# Designing a nanobody against a YafQ family toxin

An arginine stands on one of the target's helices, a turn from another arginine and directly beside a leucine. Its charged tip and long hydrocarbon stem offer a binder two kinds of chemistry in one side chain. The target is a YafQ family toxin from an Alphaproteobacteria type II toxin-antitoxin system, and the binder is a 119-residue nanobody.

Target sequence: MRRLNATSRFRKDSARLERRGLSLEKMLRIVREIRLTGSPPVSTRPHILIGDWAGHLECHIAPDWLLIYQVDDNEVLLHRTGTHSDLFG

Starting nanobody: QVQLQESGGGLVQAGGSLRLSCAASGITIKDNFMAWYRQTPGKQRERIAIIIPGGVTSYVDSVKGRFTISRDDAKNTMYLQMNSLIPEDTAVYYCNLVIENLAGDEEFWGRGTQVTVSS

Predicted complex (target, then binder):
């Protein structure tokens, strides 16, 4: 199982979503799958990002709840989470 | 062998603060899920705060904005800062650690520390 880490920006993003009433549990279940297999469930529609986020992946925790992450054989690094407006604005 | 030891409980007046500590031995805490639970007599234990690998935290609604979970990896100790305490916070507080692994999760508990908030 891969190690899990998060950026300081991700911790701030998570705190913001929790203040809005969103539960971490759904995200943690998806993150567990990424740690185990290297990929989230297909239903989350993971894809590669380009431009400023080249080399990063994005998936959907819920319709307007995104996760931006990196993964290799050893580690999952959580970068950002939030709505499209929060992240891209 | 994994051991968790809570401390910092006691009697405090409503509106006051307490800081609970959970010292771990036999395991490194930074790579594991840790949580604070509380229990009043006759009720099931309630998870009130969690901290996961990477330092992300989550709280139940009844403690948001008043309680802060944190950890000090160098001291191998988790903390719960409890502010603006109310009589409803009176409970035994338990430290919890979960090791996630492919064969199944392992769960460890401290013995608990009593917190009593007087009105």
């Amino acid at each position: 199982m891969r190690r899990l880490n998060a950026t300081s920006r991700f911790r701030k993003d998570s705190a913001r979503l929790e203040r809005r009433g969103l539960s971490l549990e759904k995200m943690l279940r998806i993150v567990r799958e990424i740690r185990l297999t290297g990929s989230p469930p297909v239903s989350t529609r993971p894809h590669i990002l380009i431009g400023d986020w080249a080399g990063h992946l994005e998936c959907h925790i819920a319709p307007d709840w995104l996760l931006i992450y990196q993964v290799d054989d050893n580690e999952v690094l959580l970068h950002r989470t939030g709505t499209h407006s929060d992240l891209f604005g | 062998q994994v051991q968790l030891q809570e401390s910092g409980g006691g009697l405090v007046q409503a509106g006051g603060s307490l800081r609970l500590s959970c010292a771990a031995s036999g395991i490194t805490i930074k790579d594991n899920f840790m949580a604070w639970y509380r229990q009043t007599p006759g009720k099931q234990r309630e998870r009130i705060a969690i901290i996961i690998p990477g330092g992300v935290t989550s709280y139940v609604d009844s403690v948001k904005g008043r309680f802060t979970i944190s950890r000090d990896d160098a001291k191998n100790t988790m903390y719960l800062q409890m502010n603006s305490l109310i009589p409803e916070d009176t409970a035994v507080y338990y430290c919890n650690l979960v090791i996630e692994n492919l064969a199944g999760d392992e769960e460890f508990w401290g013995r608990g520390t009593q917190v009593t908030v007087s009105s």

Residues are numbered sequentially along each chain, not by an antibody scheme. All structures here are computed, and each verdict on binding is a prediction from a modeled interface, not a measurement.

That arginine is the target's R35. In the starting design, the binder's CDR3 forms salt bridges to it and to R32, CDR2 lies against the target's L4, F10, R11, E18 and L24, and framework residue R47 pairs with the target's E25. Mutations are always in the binder, and each candidate is built from and compared with the working design, the best so far.

## I50T, G54I and G55A

Together, I50T, G54I and G55A likely disfavor complex formation. In CDR2, the backbone of G54 hydrogen-bonds to the target's R11, while G55 grazes R11 and I50 grazes L28. The candidate has no reliable bound structure. Glycine permits backbone shapes that other residues resist, so the loop may be distorted, though no single mutation can be blamed.

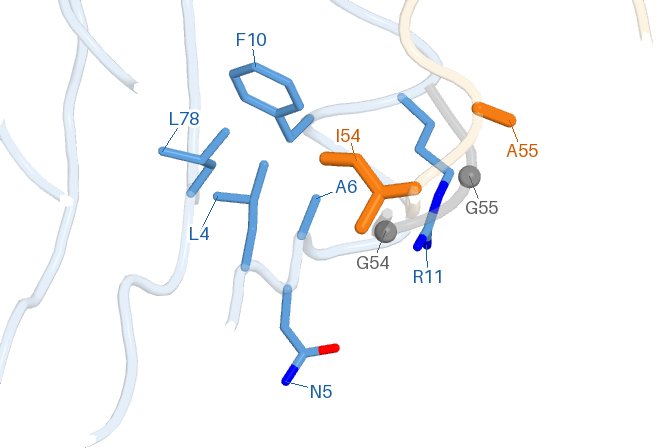
G54I and G55A near the target's L4, F10 and R11, with old side chains gray, new ones orange and target residues blue. Only one of the repeated predictions is pictured each time, with dashes for its possible hydrogen bonds; some don't hold up in repeat predictions, and the text doesn't count them.

## F33D

F33D yields a binder predicted to grip the target less firmly than the working design does. F33, in CDR1, only brushes the target's R35. Aspartate could pair with an arginine, yet the model cannot place this candidate convincingly. The binder's E100 already engages R35, so a second acid may crowd it with negative charge.

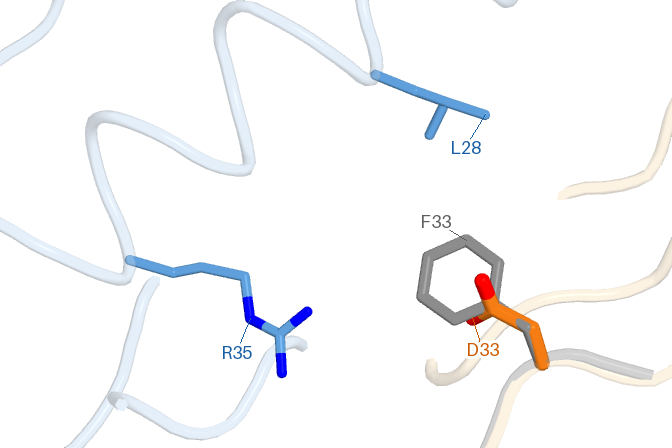
F33D, overlaid on the earlier pose, beside the target's L28 and R35.

## P53V

P53V leaves the binder's predicted hold on the target looser. P53, in CDR2, rests against L4 on a target strand, and with valine the binding mode becomes uncertain. Both residues are nonpolar, which suggests that proline's ring shape or its restraint on the backbone matters.

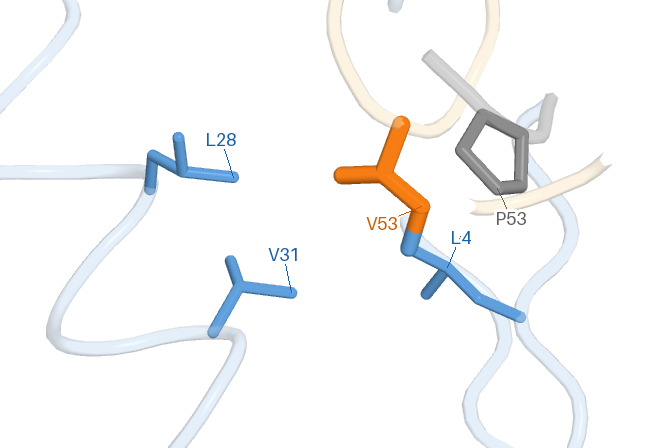
P53V near the target's L4, L28 and V31.

## D105S

For D105S, the predicted binding verdict is a change for the worse. D105, in CDR3, forms a salt bridge with the target's R32. Serine is polar but uncharged, and losing the bridge may be why no dependable complex emerges.

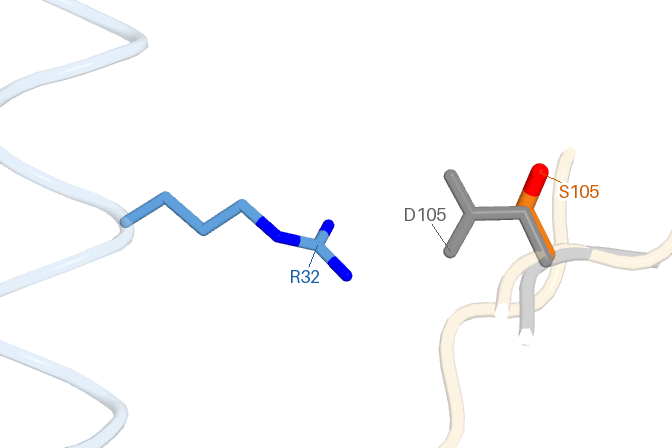
D105S, overlaid on the earlier pose, with the target's R32.

## E100W

Introduce E100W and you get a predicted decline in binding. E100, in CDR3, bridges to the target's R32 and R35 and lies against M1 and R32. Tryptophan removes the charge and adds a broad, rigid ring system that may not fit here. The candidate's placement is too uncertain to separate these effects.

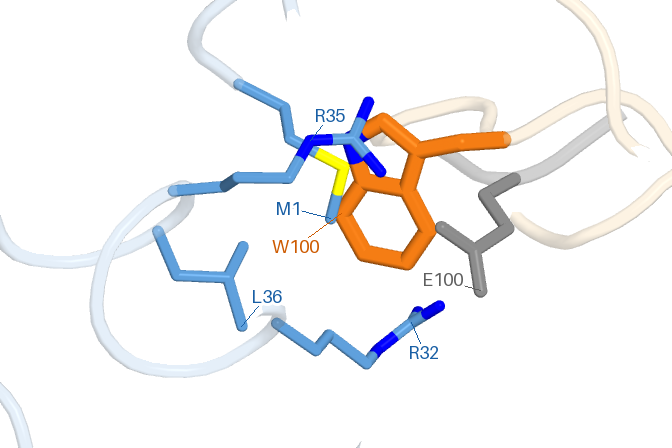
E100W, overlaid on the earlier pose, among the target's M1, R32, R35 and L36.

## D105Y

D105Y likely works against complex formation. An aromatic ring can stack against arginine, but the model finds no credible arrangement in which tyrosine makes up for the salt bridge to the target's R32.

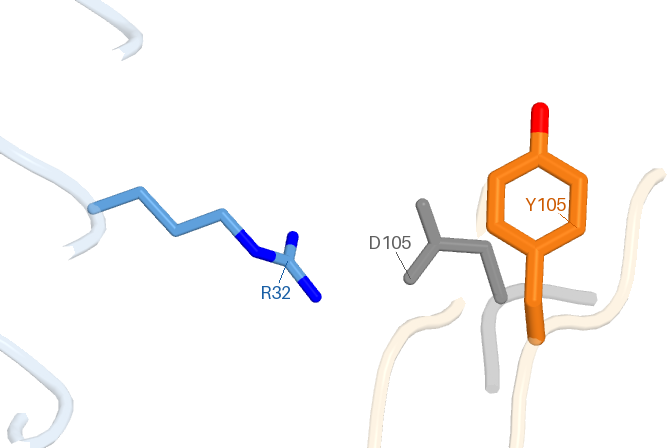
D105Y and the target's R32, shown in the earlier pose.

## V56A, S58M and D105Y

V56A, S58M and D105Y give a binder expected to grip less firmly than the working design. In CDR2, V56 touches the target's F10, and S58 hydrogen-bonds to E18 while leaning on L24. Alanine offers less surface and methionine lacks the hydroxyl. No trustworthy complex results, but D105Y does that alone, so we learn little about the other two.

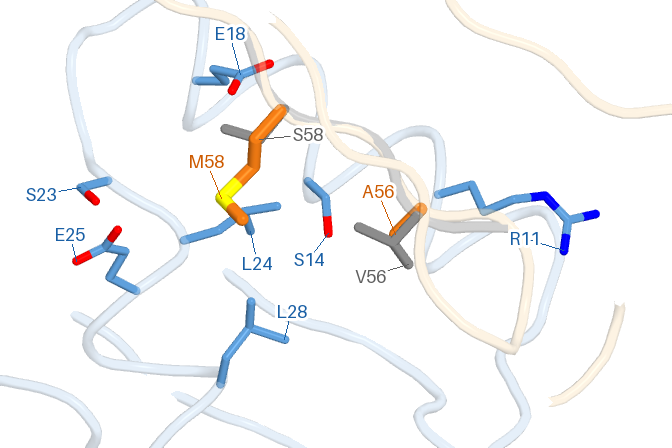
V56A and S58M, overlaid on the earlier pose, near the target's R11, E18, L24 and E25.

## V56A, N101E and D105F

With V56A, N101E and D105F, the modeled hold is looser. The acid moves from position 105 to position 101, where the CDR3 asparagine only skims the target's R32, and the side chain facing F10 shrinks. The model settles on no clear orientation, so nothing shows that the relocated charge can stand in for D105.

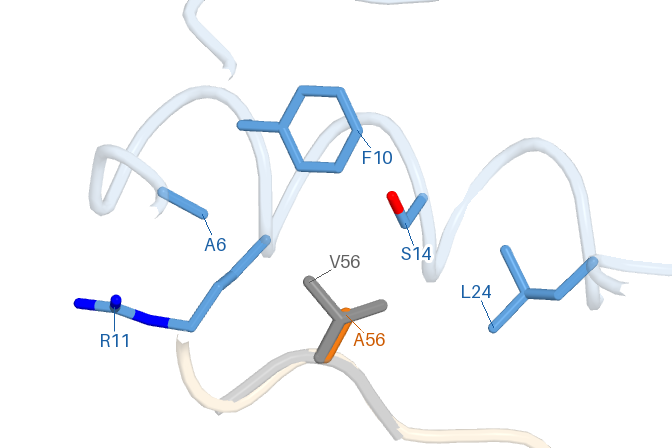
V56A, shown in the earlier pose, near the target's F10, R11 and L24.

## P53L

The computed verdict on P53L is worsened binding. Leucine could offer the target's L4 more nonpolar surface than proline does, yet the complex is poorly defined, as with valine. This strengthens the inference that proline's geometry counts.

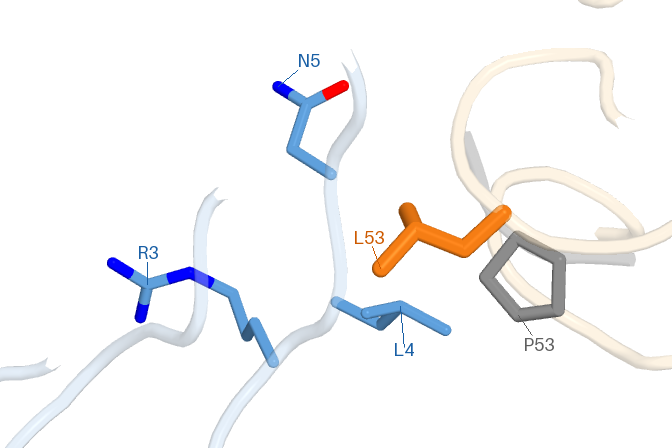
P53L, overlaid on the earlier pose, beside the target's R3, L4 and N5.

## F33T, P53L and Y59R

Combine F33T, P53L and Y59R and predicted binding declines. Y59, in CDR2, hydrogen-bonds to the target's E18 through the backbone. Arginine might add a charge pair there, and threonine trims the side chain near R35, but no convincing complex appears. P53L could account for that by itself.

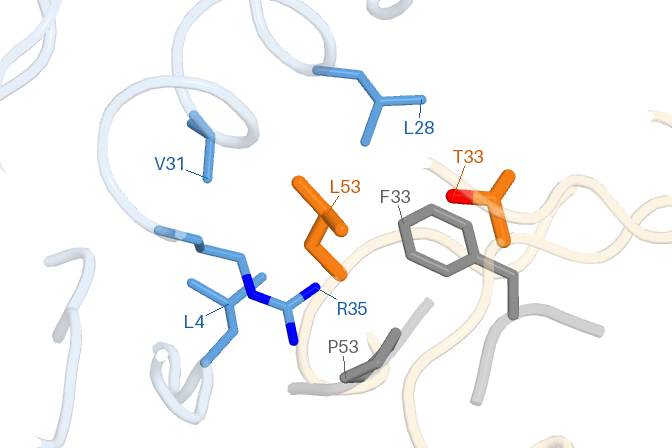
P53L and F33T near the target's L4, L28, V31 and R35.

## V56L

V56L likely makes the complex less favorable. Valine sits against the target's F10, whereas the leucine variant cannot be positioned with confidence. Leucine is a carbon larger and branches farther from the backbone, so this spot may have little spare room.

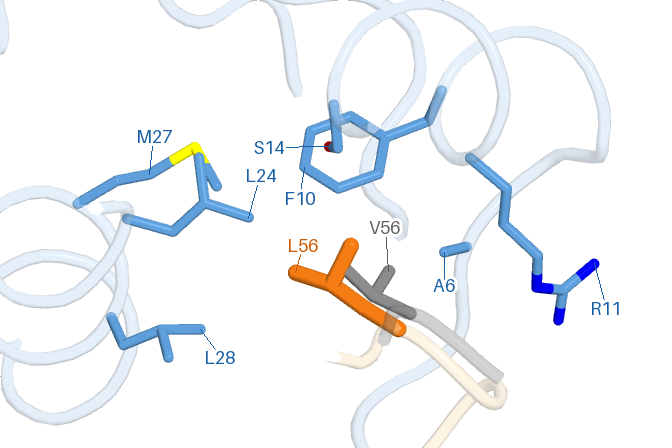
V56L among the target's F10, R11, L24 and L28.

## F33N, V56L and L102A

F33N, V56L and L102A produce a binder with a weaker predicted grip. L102, in CDR3, contacts the target's L36, which alanine would struggle to reach, and asparagine puts a neutral amide near R35. The binding mode is unresolved, as it is with V56L alone, so the other mutations cannot be judged.

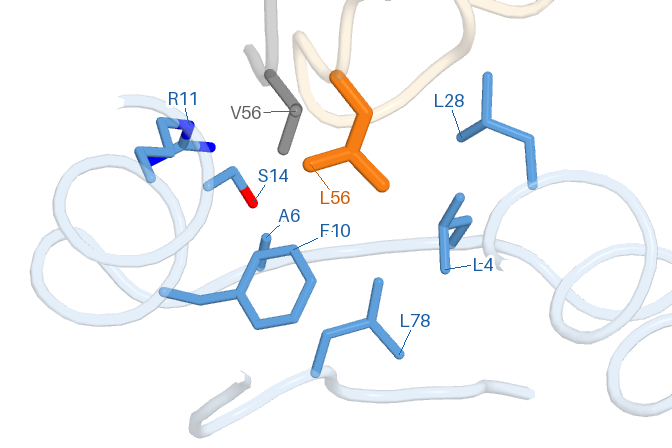
V56L near the target's L4, F10, R11 and L28.

## F33W, S58R and D105L

F33W, S58R and D105L loosen the expected hold. They enlarge the ring near the target's R35, replace the small hydrogen-bond partner of E18 with a long cation, and remove an acid facing R32. Any of these could explain why the model finds no reliable fit.

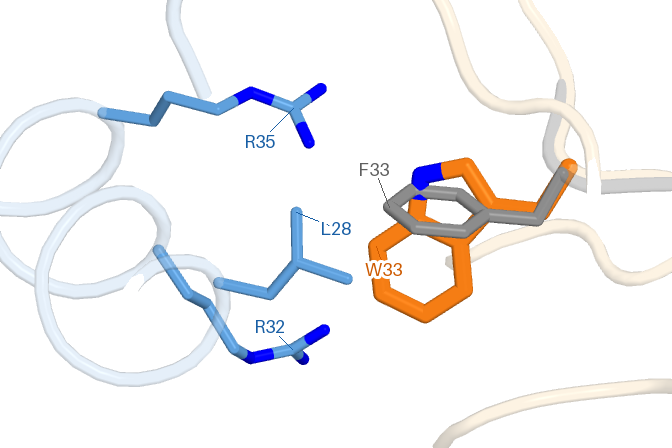
F33W, overlaid on the earlier pose, near the target's L28, R32 and R35.

## I50G, G55V and T57S

For I50G, G55V and T57S, the predicted verdict is poorer binding. These CDR2 residues touch the target only lightly: I50 at L28, G55 at R11, and T57 at E18 and L24. Such slight contacts do not explain the loss of a well-defined complex. Moving a glycine may instead upset the loop's shape.

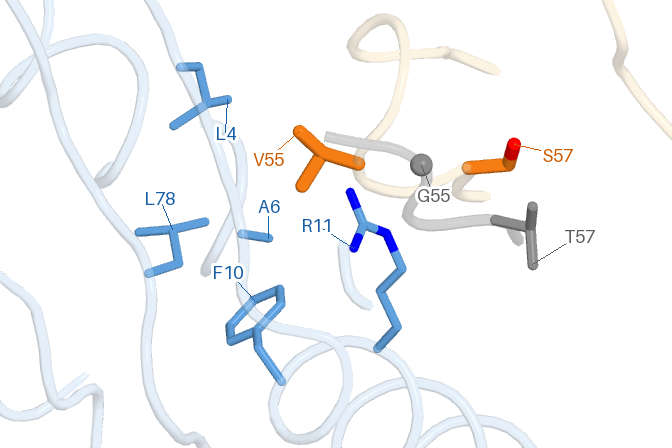
G55V and T57S near the target's L4, F10 and R11.

## F33H, Y59L and D105E

Introduce F33H, Y59L and D105E and the prediction is weaker binding. Histidine keeps a ring near the target's R35, leucine could keep the backbone bond to E18, and glutamate keeps the charge facing R32. Even so, the complex is uncertain. Glutamate's extra length may matter, but it is not tested alone.

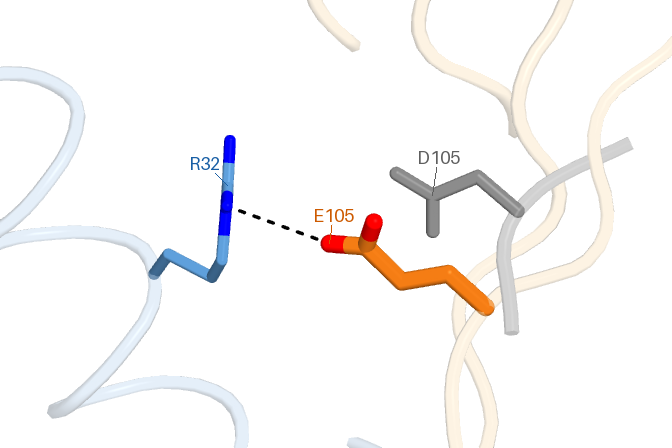
D105E with the target's R32.

## D105T

D105T likely disfavors the complex. Threonine is close to aspartate in size but cannot form a salt bridge with the target's R32, and no secure placement is found. Serine, tyrosine and threonine each fare worse as single mutations, pointing to the charge as an important ingredient.

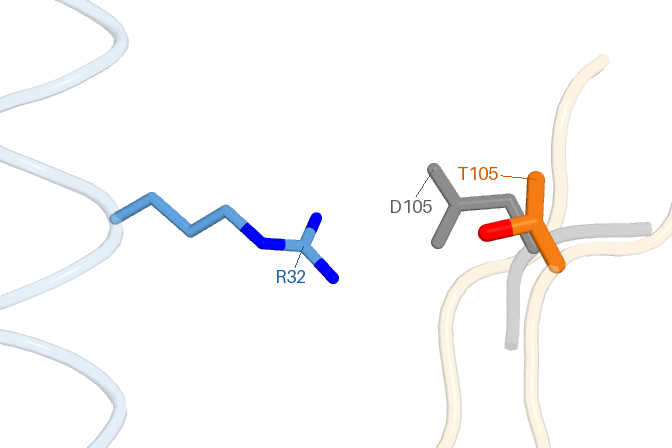
D105T, overlaid on the earlier pose, beside the target's R32.

## L102I

L102I yields a binder predicted to grip the target more firmly than the working design does. Isoleucine rests against the target's L36 just as leucine does, so the contacts do not explain the gain. Branching nearer the backbone may refine the fit or steady CDR3. This candidate becomes the working design.

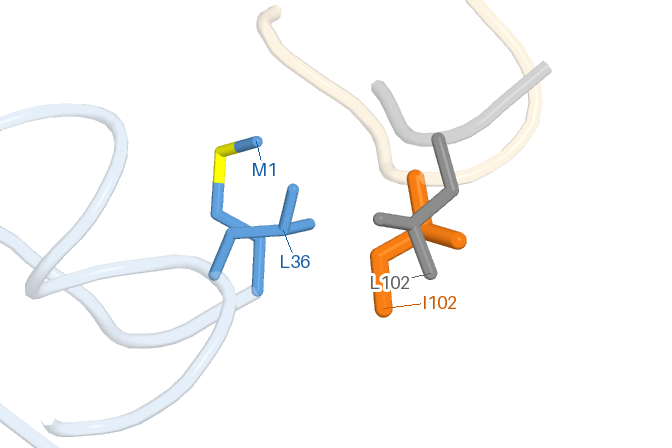
L102I near the target's M1 and L36.

## K30R, F33D and E100I

K30R, F33D and E100I, added to L102I, leave the predicted hold far tighter. E100 gives up its salt bridges to the target's R32 and R35, and I100 nestles against M1, R32, R35 and L36, plausibly using the arginines' hydrocarbon stems. D33 forms a salt bridge with R35, which F33 only grazed. In CDR1, K30 has no steady target contact, while R30 sits near the like-charged R3, hardly an obvious benefit.

The rest of the interface adjusts. The binder's I52 gains contact with L4, and P53 with R35. Meanwhile V56 leaves L24, S58 loses its hydrogen bond to E18, and I102 no longer rests on L36.

Recall that F33D alone is predicted to weaken binding. It may suit this background because E100 no longer competes for R35, but no candidate isolates that effect, so the credit belongs to the combination. All three mutations are carried forward.

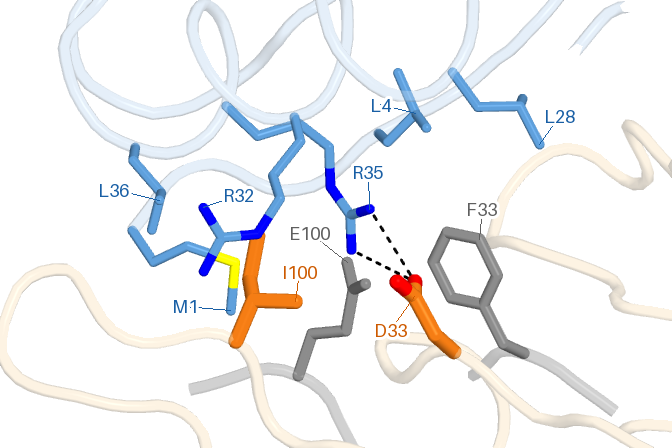
E100I and F33D among the target's M1, L4, L28, R32, R35 and L36.

## The final design

The best design overall carries K30R, F33D, E100I and L102I. It is predicted to bind far better than the starting nanobody, and its interface is modeled with confidence.

Final sequence: QVQLQESGGGLVQAGGSLRLSCAASGITIRDNDMAWYRQTPGKQRERIAIIIPGGVTSYVDSVKGRFTISRDDAKNTMYLQMNSLIPEDTAVYYCNLVIINIAGDEEFWGRGTQVTVSS

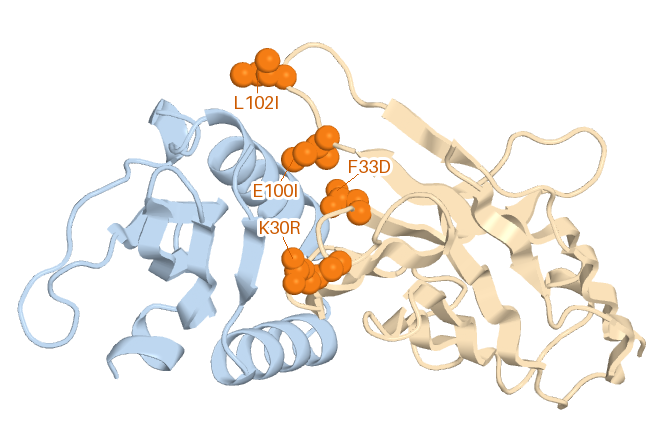
The whole final complex, with the target pale blue, the binder pale orange and side chains that differ from the start as orange spheres.

## What this target wants from a binder

The predictions favor acids at the target's arginines, with nonpolar surface alongside. The binder's D105 pairs with R32, D33 with R35 and D31 with R3, while the branched I100 covers M1, L36 and the flanks of R32 and R35. D33 and I100 are supported only as a set with R30, in the I102 background. Isoleucine is preferred over leucine at position 102, although its contact with L36 does not persist.

In CDR2, the models favor compact nonpolar residues: I52 against the target's L4 and L28, P53 against L4 and R35, and V56 against F10. G54 supplies a backbone hydrogen bond to R11. The target's E25 takes a salt bridge from the binder's R47 and a hydrogen bond from S58.

The predictions argue against neutral replacements for D105, valine or leucine at 53, leucine at 56, tryptophan at 100, and adding D33 alone while E100 remains. Replacing the CDR2 glycines also looks risky, though it is tested only in combinations. Because these candidates lack dependable bound structures, the reasons for avoiding them remain inferences.